# Tuning an antibody against a bacterial DUF4145 protein

The target is a bacterial DUF4145 domain-containing protein. Its site spans helices and neighbouring loops, with a mix of hydrophobic, polar and charged side chains.

Target sequence: MLNQPSPDFSLIIKDNEKTAAQALSDGQFVQTYLLVHSLIEALLRHFLQISDEKNISFDKLIQKYRVYLDQMGYTIPTFLDELTQFNRRRNRIVHQLWRKGHSYTNLQAEPAARGAVIMYSLLIEWLETYDPAITQIGFRLDEGI

Starting antibody Fv: VH: QVQLVQSGAEVKKPGSSVKVSCKASGGSSILLRFSWVRQAPGQGLEWMGSIYVIDGTTNYAQKFQGRVTITADESTSTAYMELSSLRSEDTAVYYCARDYHRRLPHWGQGTLVTVSS VL: DIQMTQSPSSVSASVGDRVTITCRASQGVGKFVNWYQQKPGKAPKLLIYAANILRSGVPSRFSGSGSGTDFTLTISSLQPEDFATYYCQQTVDGSTFGQGTKVEIK

In silico complex, binder last:
Amino acid sequence: MLNQPSPDFSLIIKDNEKTAAQALSDGQFVQTYLLVHSLIEALLRHFLQISDEKNISFDKLIQKYRVYLDQMGYTIPTFLDELTQFNRRRNRIVHQLWRKGHSYTNLQAEPAARGAVIMYSLLIEWLETYDPAITQIGFRLDEGI
Amino acid sequence: QVQLVQSGAEVKKPGSSVKVSCKASGGSSILLRFSWVRQAPGQGLEWMGSIYVIDGTTNYAQKFQGRVTITADESTSTAYMELSSLRSEDTAVYYCARDYHRRLPHWGQGTLVTVSS
Amino acid sequence: DIQMTQSPSSVSASVGDRVTITCRASQGVGKFVNWYQQKPGKAPKLLIYAANILRSGVPSRFSGSGSGTDFTLTISSLQPEDFATYYCQQTVDGSTFGQGTKVEIK
Repeated sequence: MLNQPSPDFSLIIKDNEKTAAQALSDGQFVQTYLLVHSLIEALLRHFLQISDEKNISFDKLIQKYRVYLDQMGYTIPTFLDELTQFNRRRNRIVHQLWRKGHSYTNLQAEPAARGAVIMYSLLIEWLETYDPAITQIGFRLDEGI
Repeated sequence: QVQLVQSGAEVKKPGSSVKVSCKASGGSSILLRFSWVRQAPGQGLEWMGSIYVIDGTTNYAQKFQGRVTITADESTSTAYMELSSLRSEDTAVYYCARDYHRRLPHWGQGTLVTVSS
Repeated sequence: DIQMTQSPSSVSASVGDRVTITCRASQGVGKFVNWYQQKPGKAPKLLIYAANILRSGVPSRFSGSGSGTDFTLTISSLQPEDFATYYCQQTVDGSTFGQGTKVEIK
């Protein structure tokens, strides 16, 4: 009841997860990275119950997640510092696309895109420990469960 | 509906190596992590190591460090485990498992490796 | 490596009995403990993850509890199909399985 999103939210998450998986398979690394960044933001907002009308930066979401874990006495994942670097990389990729040929930007994004997928999986793993229902609405890049 | 199919049983001599394959099908197109677990006859489960498929990052149990090599081929969705310098106590069923968010929800059928002189 | 110690090594029980299996970690593992069921000749089957979260499709007579170093798997009313060996697994640092607990039906 507390975590029931609008009917459109689950559809949007599942559709974008499918799109991100296809993009990675097709070697579309910039698209993969940007989609996964948006999915991580949606996941944090959902878990922290932050209104979709609030304009909160990605770095602020990471800070709110850390504060939440401290307040609840939960284990703090070691990858939180990596989330900050992930956001900085996303900002660079977005701003550099317009200066360089598309192939260089896509090629440069490959390690970041692959790392983003791992980071998304790790974040789901940690959040599911505290809210197992998140995988019912989406946030399941792999259908293995 | 993830399915994991492993290569067939093998008989090996002491001192040799074995490489077991594990092909994944079904489920999501992204296969993030595999673990390898073995079980000697009449014994418990023993985790050997894991791999993140998309970047090749591995983690090995200390007991197997230096003897085990886990690899993956993302294009064929196949993981491999190679164990070298085989001894008779390495006789076991070797399982691959889909390692999903710190748990192993899907397992291969197992591969019996028998080490005998 | 983190050691996982299960007890008892085996238990004999009748259909309908409550069965309790414990698992102790050599150091704190938070809630990162899973439980598996294995029948002879078969691969293990995941029952519980994150100490107390029941995998979809697992009967509700199975439950898990614990945090830190002490963990429990409970079968509230043993059924004939529950005859198996049960393993705990820590997943904080690599992974380690307990040695197993064999549940036998009298």

Every structure here, like every gain, loss or tie, is a computational estimate rather than a measurement. Numbering is sequential along each chain, and antibody residues are marked heavy or light. Each mutant is built on the running best and compared with it.

## Heavy S28Y/R98H

The starting design has no reliable pose, so its contacts are unknown. What happens when heavy Ser28 in CDR-H1 becomes tyrosine and heavy Arg98 in CDR-H3 becomes histidine?

The mutant scores below the start and is dropped. Its pose is also uncertain, so contacts offer no explanation.

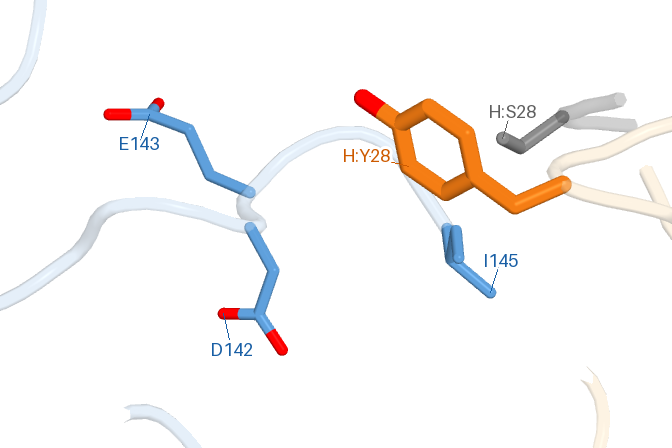
Heavy S28Y near target Asp142, Glu143 and Ile145, old binder overlaid on the new pose, with the old side chain gray, the new orange and target residues blue. These views use one predicted model apiece and draw its polar contacts as dashes; the discussion ignores those that don't recur across predictions.

## Heavy D55N/H101L

Still without a dependable pose, what comes of swapping heavy Asp55 in CDR-H2 for asparagine and heavy His101 in CDR-H3 for leucine?

The pair is expected to enhance affinity and becomes the running best. A pose emerges, with heavy Asn55 against target Ile118 and heavy Leu101 against target Ile124 and Glu125. Leucine may suit this partly hydrophobic helix, and shedding a negative charge may help at an acidic site, but the effects cannot be separated.

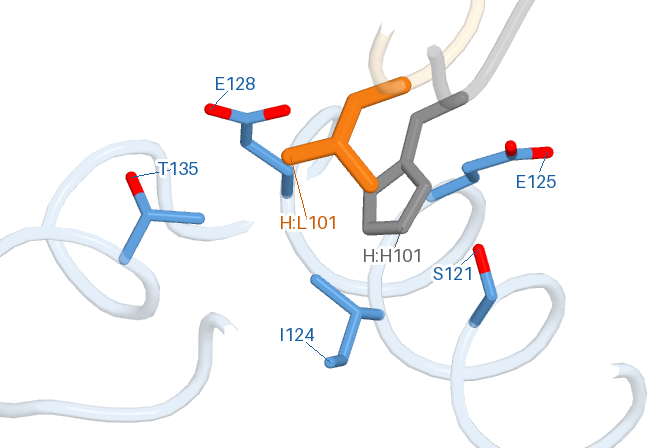
Heavy H101L with target Ser121, Ile124, Glu125, Glu128 and Thr135.

## Light K31R/V33L

In CDR-L1, light Lys31 grazes target Thr129, while light Val33 makes no lasting contact. How do arginine and leucine compare?

They are superior by the score, and both carry forward. Light Arg31 lies against Thr129 and hydrogen-bonds to its backbone, while light Leu33 stays off the target. The new bond is a plausible cause, though neither mutation is tested alone.

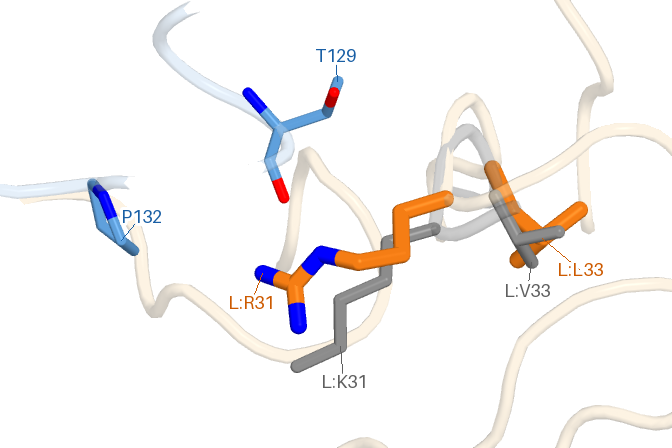
Light K31R/V33L with target Thr129 and Pro132.

## Heavy L32V/P105F and light F32Y/Y49R

Heavy Leu32 brushes target Val117 and Ser121, and heavy Pro105 has no stable contact. Light Phe32 rests on target Glu125, Trp126 and Thr129, while light Tyr49, in the framework, skims Glu128. What if they become valine, phenylalanine, tyrosine and arginine, respectively?

This mutant is expected to be a far weaker binder and is discarded. Heavy Phe105 reaches target Ile145 and light Arg49 forms a salt bridge with Glu128, but heavy Val32 disengages and light Tyr32 keeps only Thr129. The lost aromatic packing may matter, although any of the four could contribute.

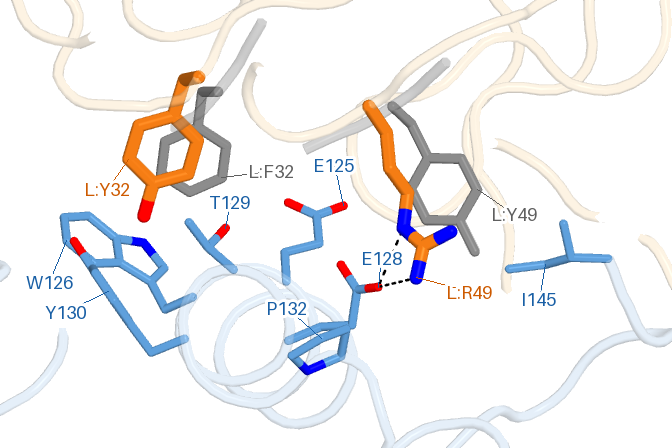
Light F32Y/Y49R with target residues including Glu125, Trp126, Glu128 and Thr129.

## Light S56I

Light Ser56 in CDR-L2 has no regular partner on the target. Does isoleucine make a difference?

The score is about level, so serine stays. Isoleucine finds no partner either, which probably explains the tie.

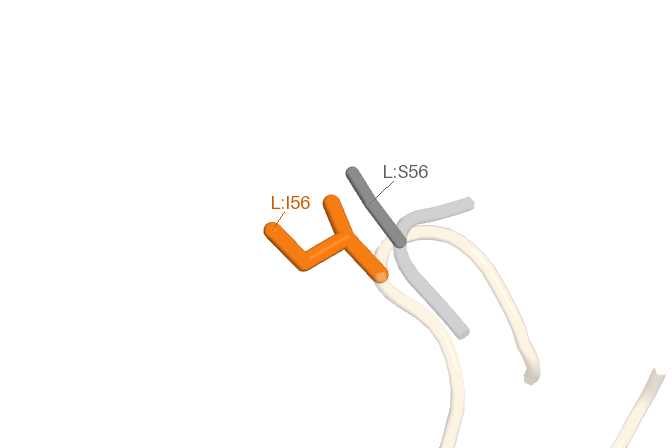
Light S56I, with no target residue near enough to draw.

## Heavy S28N and light I53T

Heavy Ser28 lightly touches target Glu143, and light Ile53 in CDR-L2 sits against target Pro132. What do asparagine and threonine do in their places?

Predicted affinity hardly moves, and the pair is not kept. Heavy Asn28 makes a backbone-to-backbone hydrogen bond with Glu143, while light Thr53 only grazes Pro132. A gain and a loss may cancel.

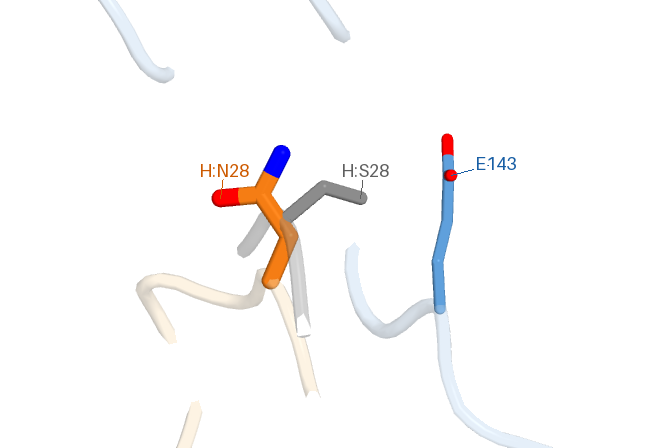
Heavy S28N with target Glu143.

## Heavy R102N and light Y49S

Heavy Arg102 in CDR-H3 lies along target Glu125 and forms a salt bridge with it, while light Tyr49 skims target Glu128. How do the smaller asparagine and serine fare?

They score far below the running best and are dropped. Neither holds a contact, and the pose shifts. Heavy Leu31 gains packing, but heavy Tyr100 loses its packing against target Asp142, and heavy Leu101 trades target Ile124 for a backbone hydrogen bond to Glu125. The missing salt bridge is the likeliest cause, though it is not isolated.

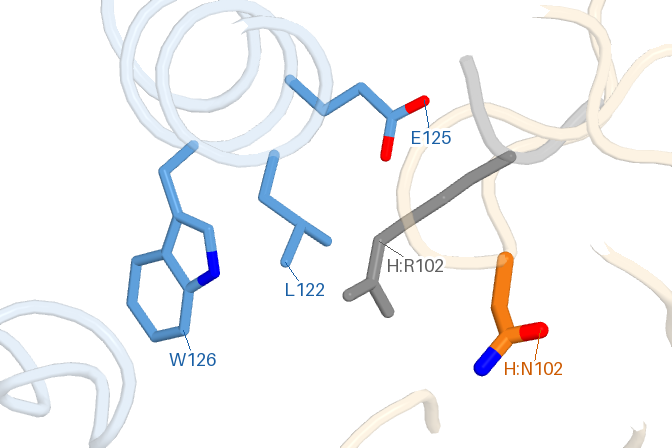
Heavy R102N with target Leu122, Glu125 and Trp126.

## Heavy I30A

Heavy Ile30 in CDR-H1 leans on target Ala21. What follows from trimming it to alanine?

The mutation is expected to reduce affinity and is not kept. Heavy Ala30 manages only a faint touch on target Leu24, suggesting that this hydrophobic patch needs more than a methyl group.

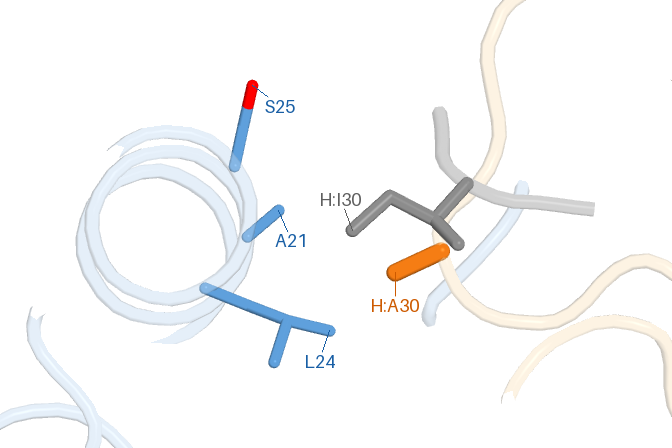
Heavy I30A with target Ala21, Leu24 and Ser25.

## Heavy R33A/I54V

Heavy Arg33 in CDR-H1 forms a salt bridge with target Glu125. Heavy Ile54 in CDR-H2 nestles among target Leu24, Arg114, Val117 and Ile118, with a backbone hydrogen bond to Arg114. What if they become alanine and valine?

The result is far inferior by the score and is set aside. It has no trustworthy pose. Removing a charge partner of Glu125 is chemically more drastic than shortening isoleucine by one carbon, so heavy R33A is the main suspect.

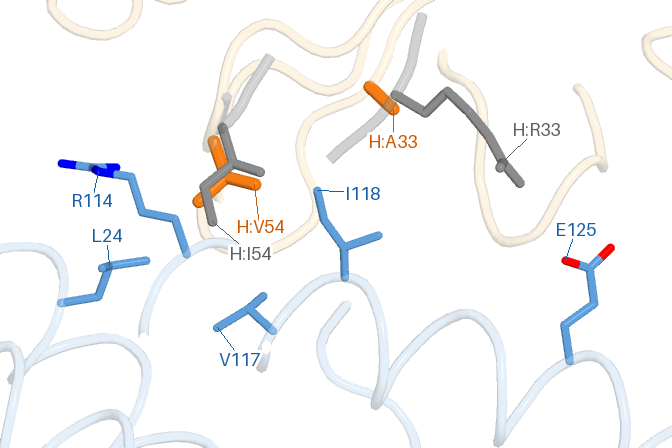
Heavy R33A/I54V with target Leu24, Arg114, Val117, Ile118 and Glu125.

## Heavy Y100M

Heavy Tyr100 in CDR-H3 presses against target Asp142 and Ile145 and hydrogen-bonds to the Asp142 backbone. How does methionine compare?

A weaker binder is expected, so tyrosine remains. Heavy Met100 merely brushes target Asp142 and Glu143. Heavy Leu31 gains packing against target Val117 and Ser121, apparently too little to replace the ring and its hydrogen bond.

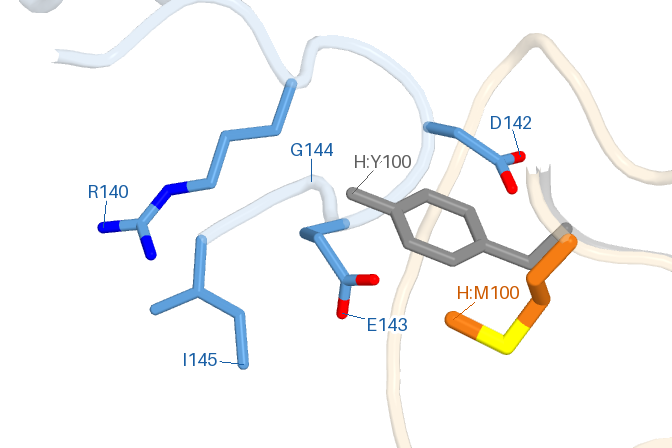
Heavy Y100M with target Arg140 and Asp142 through Ile145.

## Heavy S28N/I30L/I54V and light V92F

Heavy Ser28 grazes target Glu143, heavy Ile30 meets Ala21, and heavy Ile54 contacts Leu24, Arg114, Val117 and Ile118. Light Val92 in CDR-L3 has no consistent contact. What happens with asparagine, leucine, valine and phenylalanine, respectively?

The mutant scores above the running best and replaces it. Heavy Leu30 spreads over target Ala20, Ala21, Val117 and Tyr120, and light Phe92 reaches Trp126. Heavy Val54 retains Arg114, Ile118 and the backbone bond, while heavy Asn28 brushes Asp142. Nearby, heavy Leu31 gains Val117 and heavy Asn55 gains Arg114. Broader hydrophobic coverage probably helps, but the credit belongs to the set.

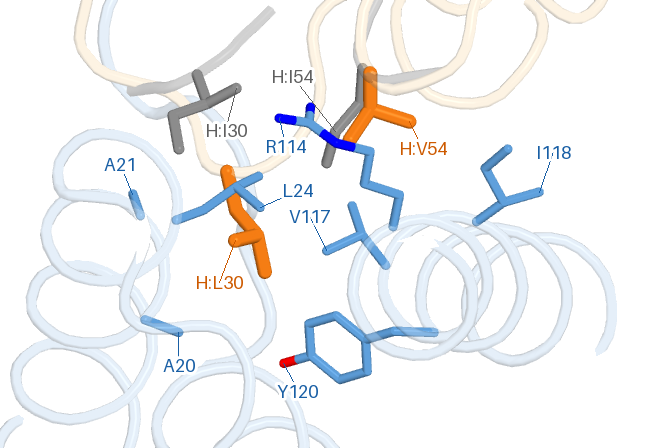
Heavy I30L/I54V, old binder overlaid on the new pose, with target residues including Ala21, Arg114, Val117 and Tyr120.

## Heavy S29F

Heavy Ser29 in CDR-H1 just reaches target Asp142. What does phenylalanine do here?

It is expected to enhance affinity and joins the running best. Heavy Phe29 itself holds no target contact, but the pose shifts, moving heavy Leu30 from target Ala20, Ala21 and Val117 onto Leu24. The contacts do not explain the gain, which might come from a change in loop shape.

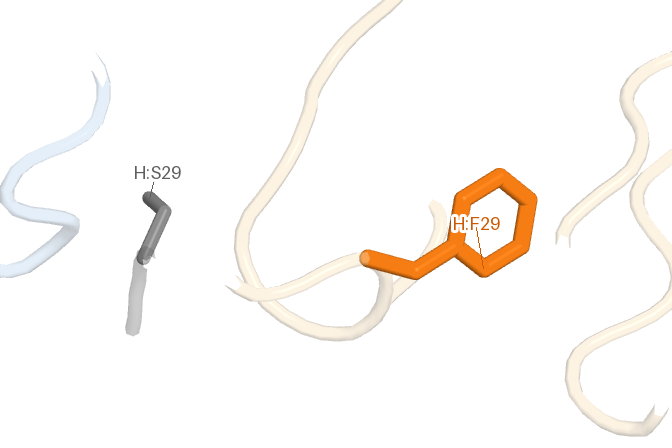
Heavy S29F, old binder overlaid on the new pose, with no target residue near enough to draw.

## Heavy L32F and light Y49R

Heavy Leu32 now skims target Asp142, and light Tyr49 still skims target Glu128. How do phenylalanine and arginine perform?

The mutant roughly ties with the running best and is not adopted. Heavy Phe32 remains a marginal contact, while light Arg49 forms a salt bridge with Glu128. The cost of stripping water from the charges may offset their attraction.

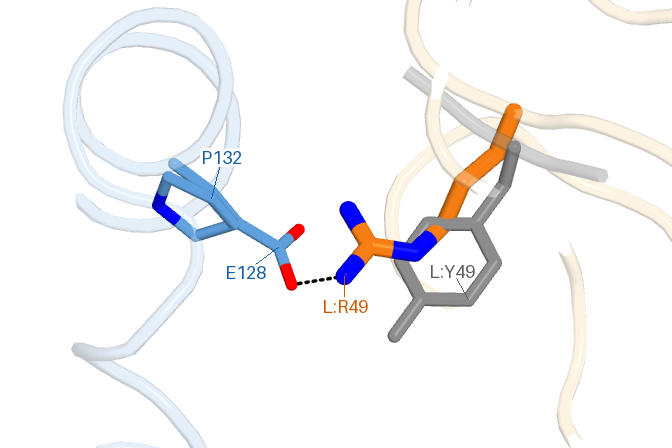
Light Y49R with target Glu128 and Pro132.

## Heavy L32F

What if phenylalanine alone replaces heavy Leu32, with its faint touch on target Asp142?

Expected affinity is essentially unchanged, and leucine stays. The ring now settles against Asp142, but a nonpolar ring probably gains little from a charged aspartate.

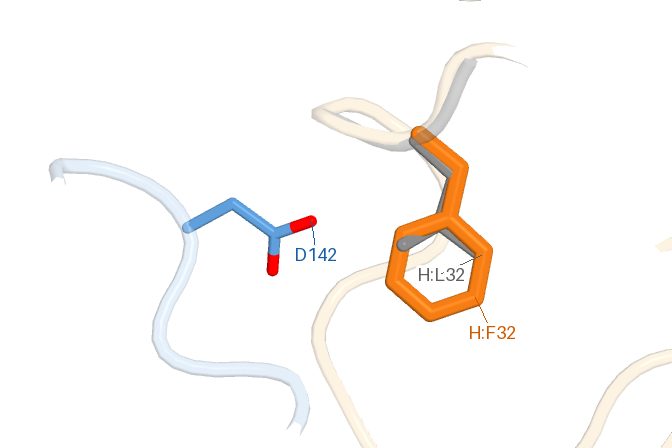
Heavy L32F with target Asp142.

## Light F32V

Light Phe32 in CDR-L1 covers target Glu125, Trp126 and Thr129. What is the effect of valine?

It is inferior by the score and is dropped. Light Val32 reaches only Thr129. Although CDR-H3 picks up other contacts, heavy Arg102 loses its salt bridge, light Arg31 its hydrogen bond, and heavy Asn55 its packing. The phenyl ring seems to support its neighbours as well as cover the helix.

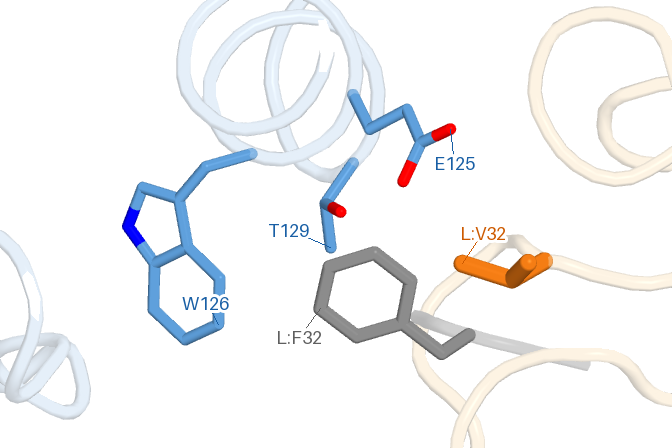
Light F32V with target Glu125, Trp126 and Thr129.

## Heavy L32A/N55P

Heavy Leu32 grazes target Asp142, and heavy Asn55 rests against target Arg114. What comes of alanine and proline?

The pair is expected to reduce affinity sharply and is rejected. Heavy Ala32 loses contact and heavy Pro55 moves onto target Ile118. Heavy Val54 gives up Ile118 and its hydrogen bond to Arg114, and light Phe92 leaves target Thr75. Proline's rigid backbone may distort CDR-H2, though the alanine could also contribute.

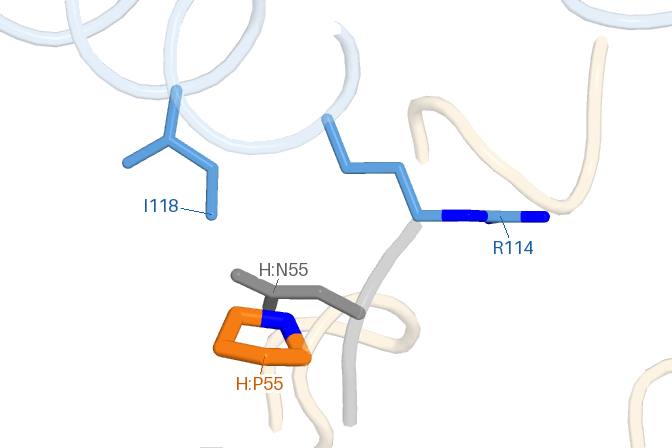
Heavy N55P with target Arg114 and Ile118.

## The resulting design

The overall best carries heavy S28N/S29F/I30L/I54V/D55N/H101L and light K31R/V33L/V92F. It scores far above the start, and its interface is predicted with confidence.

Final sequence: VH: QVQLVQSGAEVKKPGSSVKVSCKASGGNFLLLRFSWVRQAPGQGLEWMGSIYVVNGTTNYAQKFQGRVTITADESTSTAYMELSSLRSEDTAVYYCARDYLRRLPHWGQGTLVTVSS VL: DIQMTQSPSSVSASVGDRVTITCRASQGVGRFLNWYQQKPGKAPKLLIYAANILRSGVPSRFSGSGSGTDFTLTISSLQPEDFATYYCQQTFDGSTFGQGTKVEIK

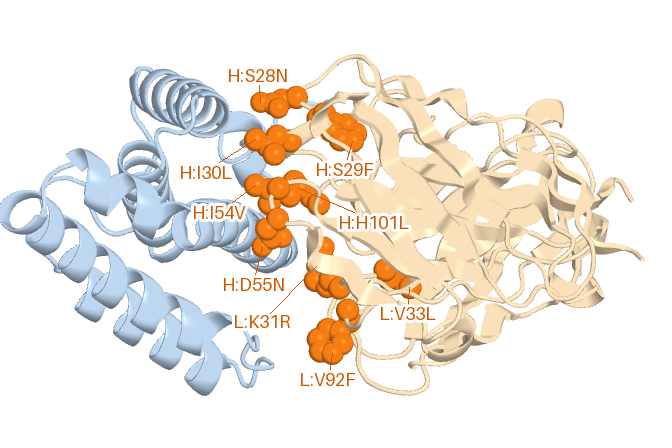
The whole final complex, with the target pale blue, the binder pale orange and side chains that differ from the start as orange spheres.

## What this target wants

The predictions favor arginines facing the target's acids: heavy Arg33 and Arg102 at Glu125, heavy Arg103 at Glu128, and heavy Arg98 at Asp142. They also favor hydrogen bonds from light Arg31 to the target's Thr129 backbone, and between the heavy Val54 backbone and target Arg114.

Along the helices, they favor branched hydrophobic side chains, with heavy Leu30 on target Leu24, heavy Val54 on Ile118 and heavy Leu101 on Ile124. Aromatic rings complete the interface: light Phe32 and Phe92 on target Trp126, heavy Tyr52 on Ile118 and heavy Tyr100 on Asp142. Heavy Phe29 appears to help indirectly.

The models argue against shrinking heavy position 30 or replacing heavy Tyr100 or light Phe32. Combined mutations also warn against removing the salt-bridging arginines or putting proline at heavy position 55. An added contact, even a salt bridge from light position 49, does not necessarily improve predicted affinity.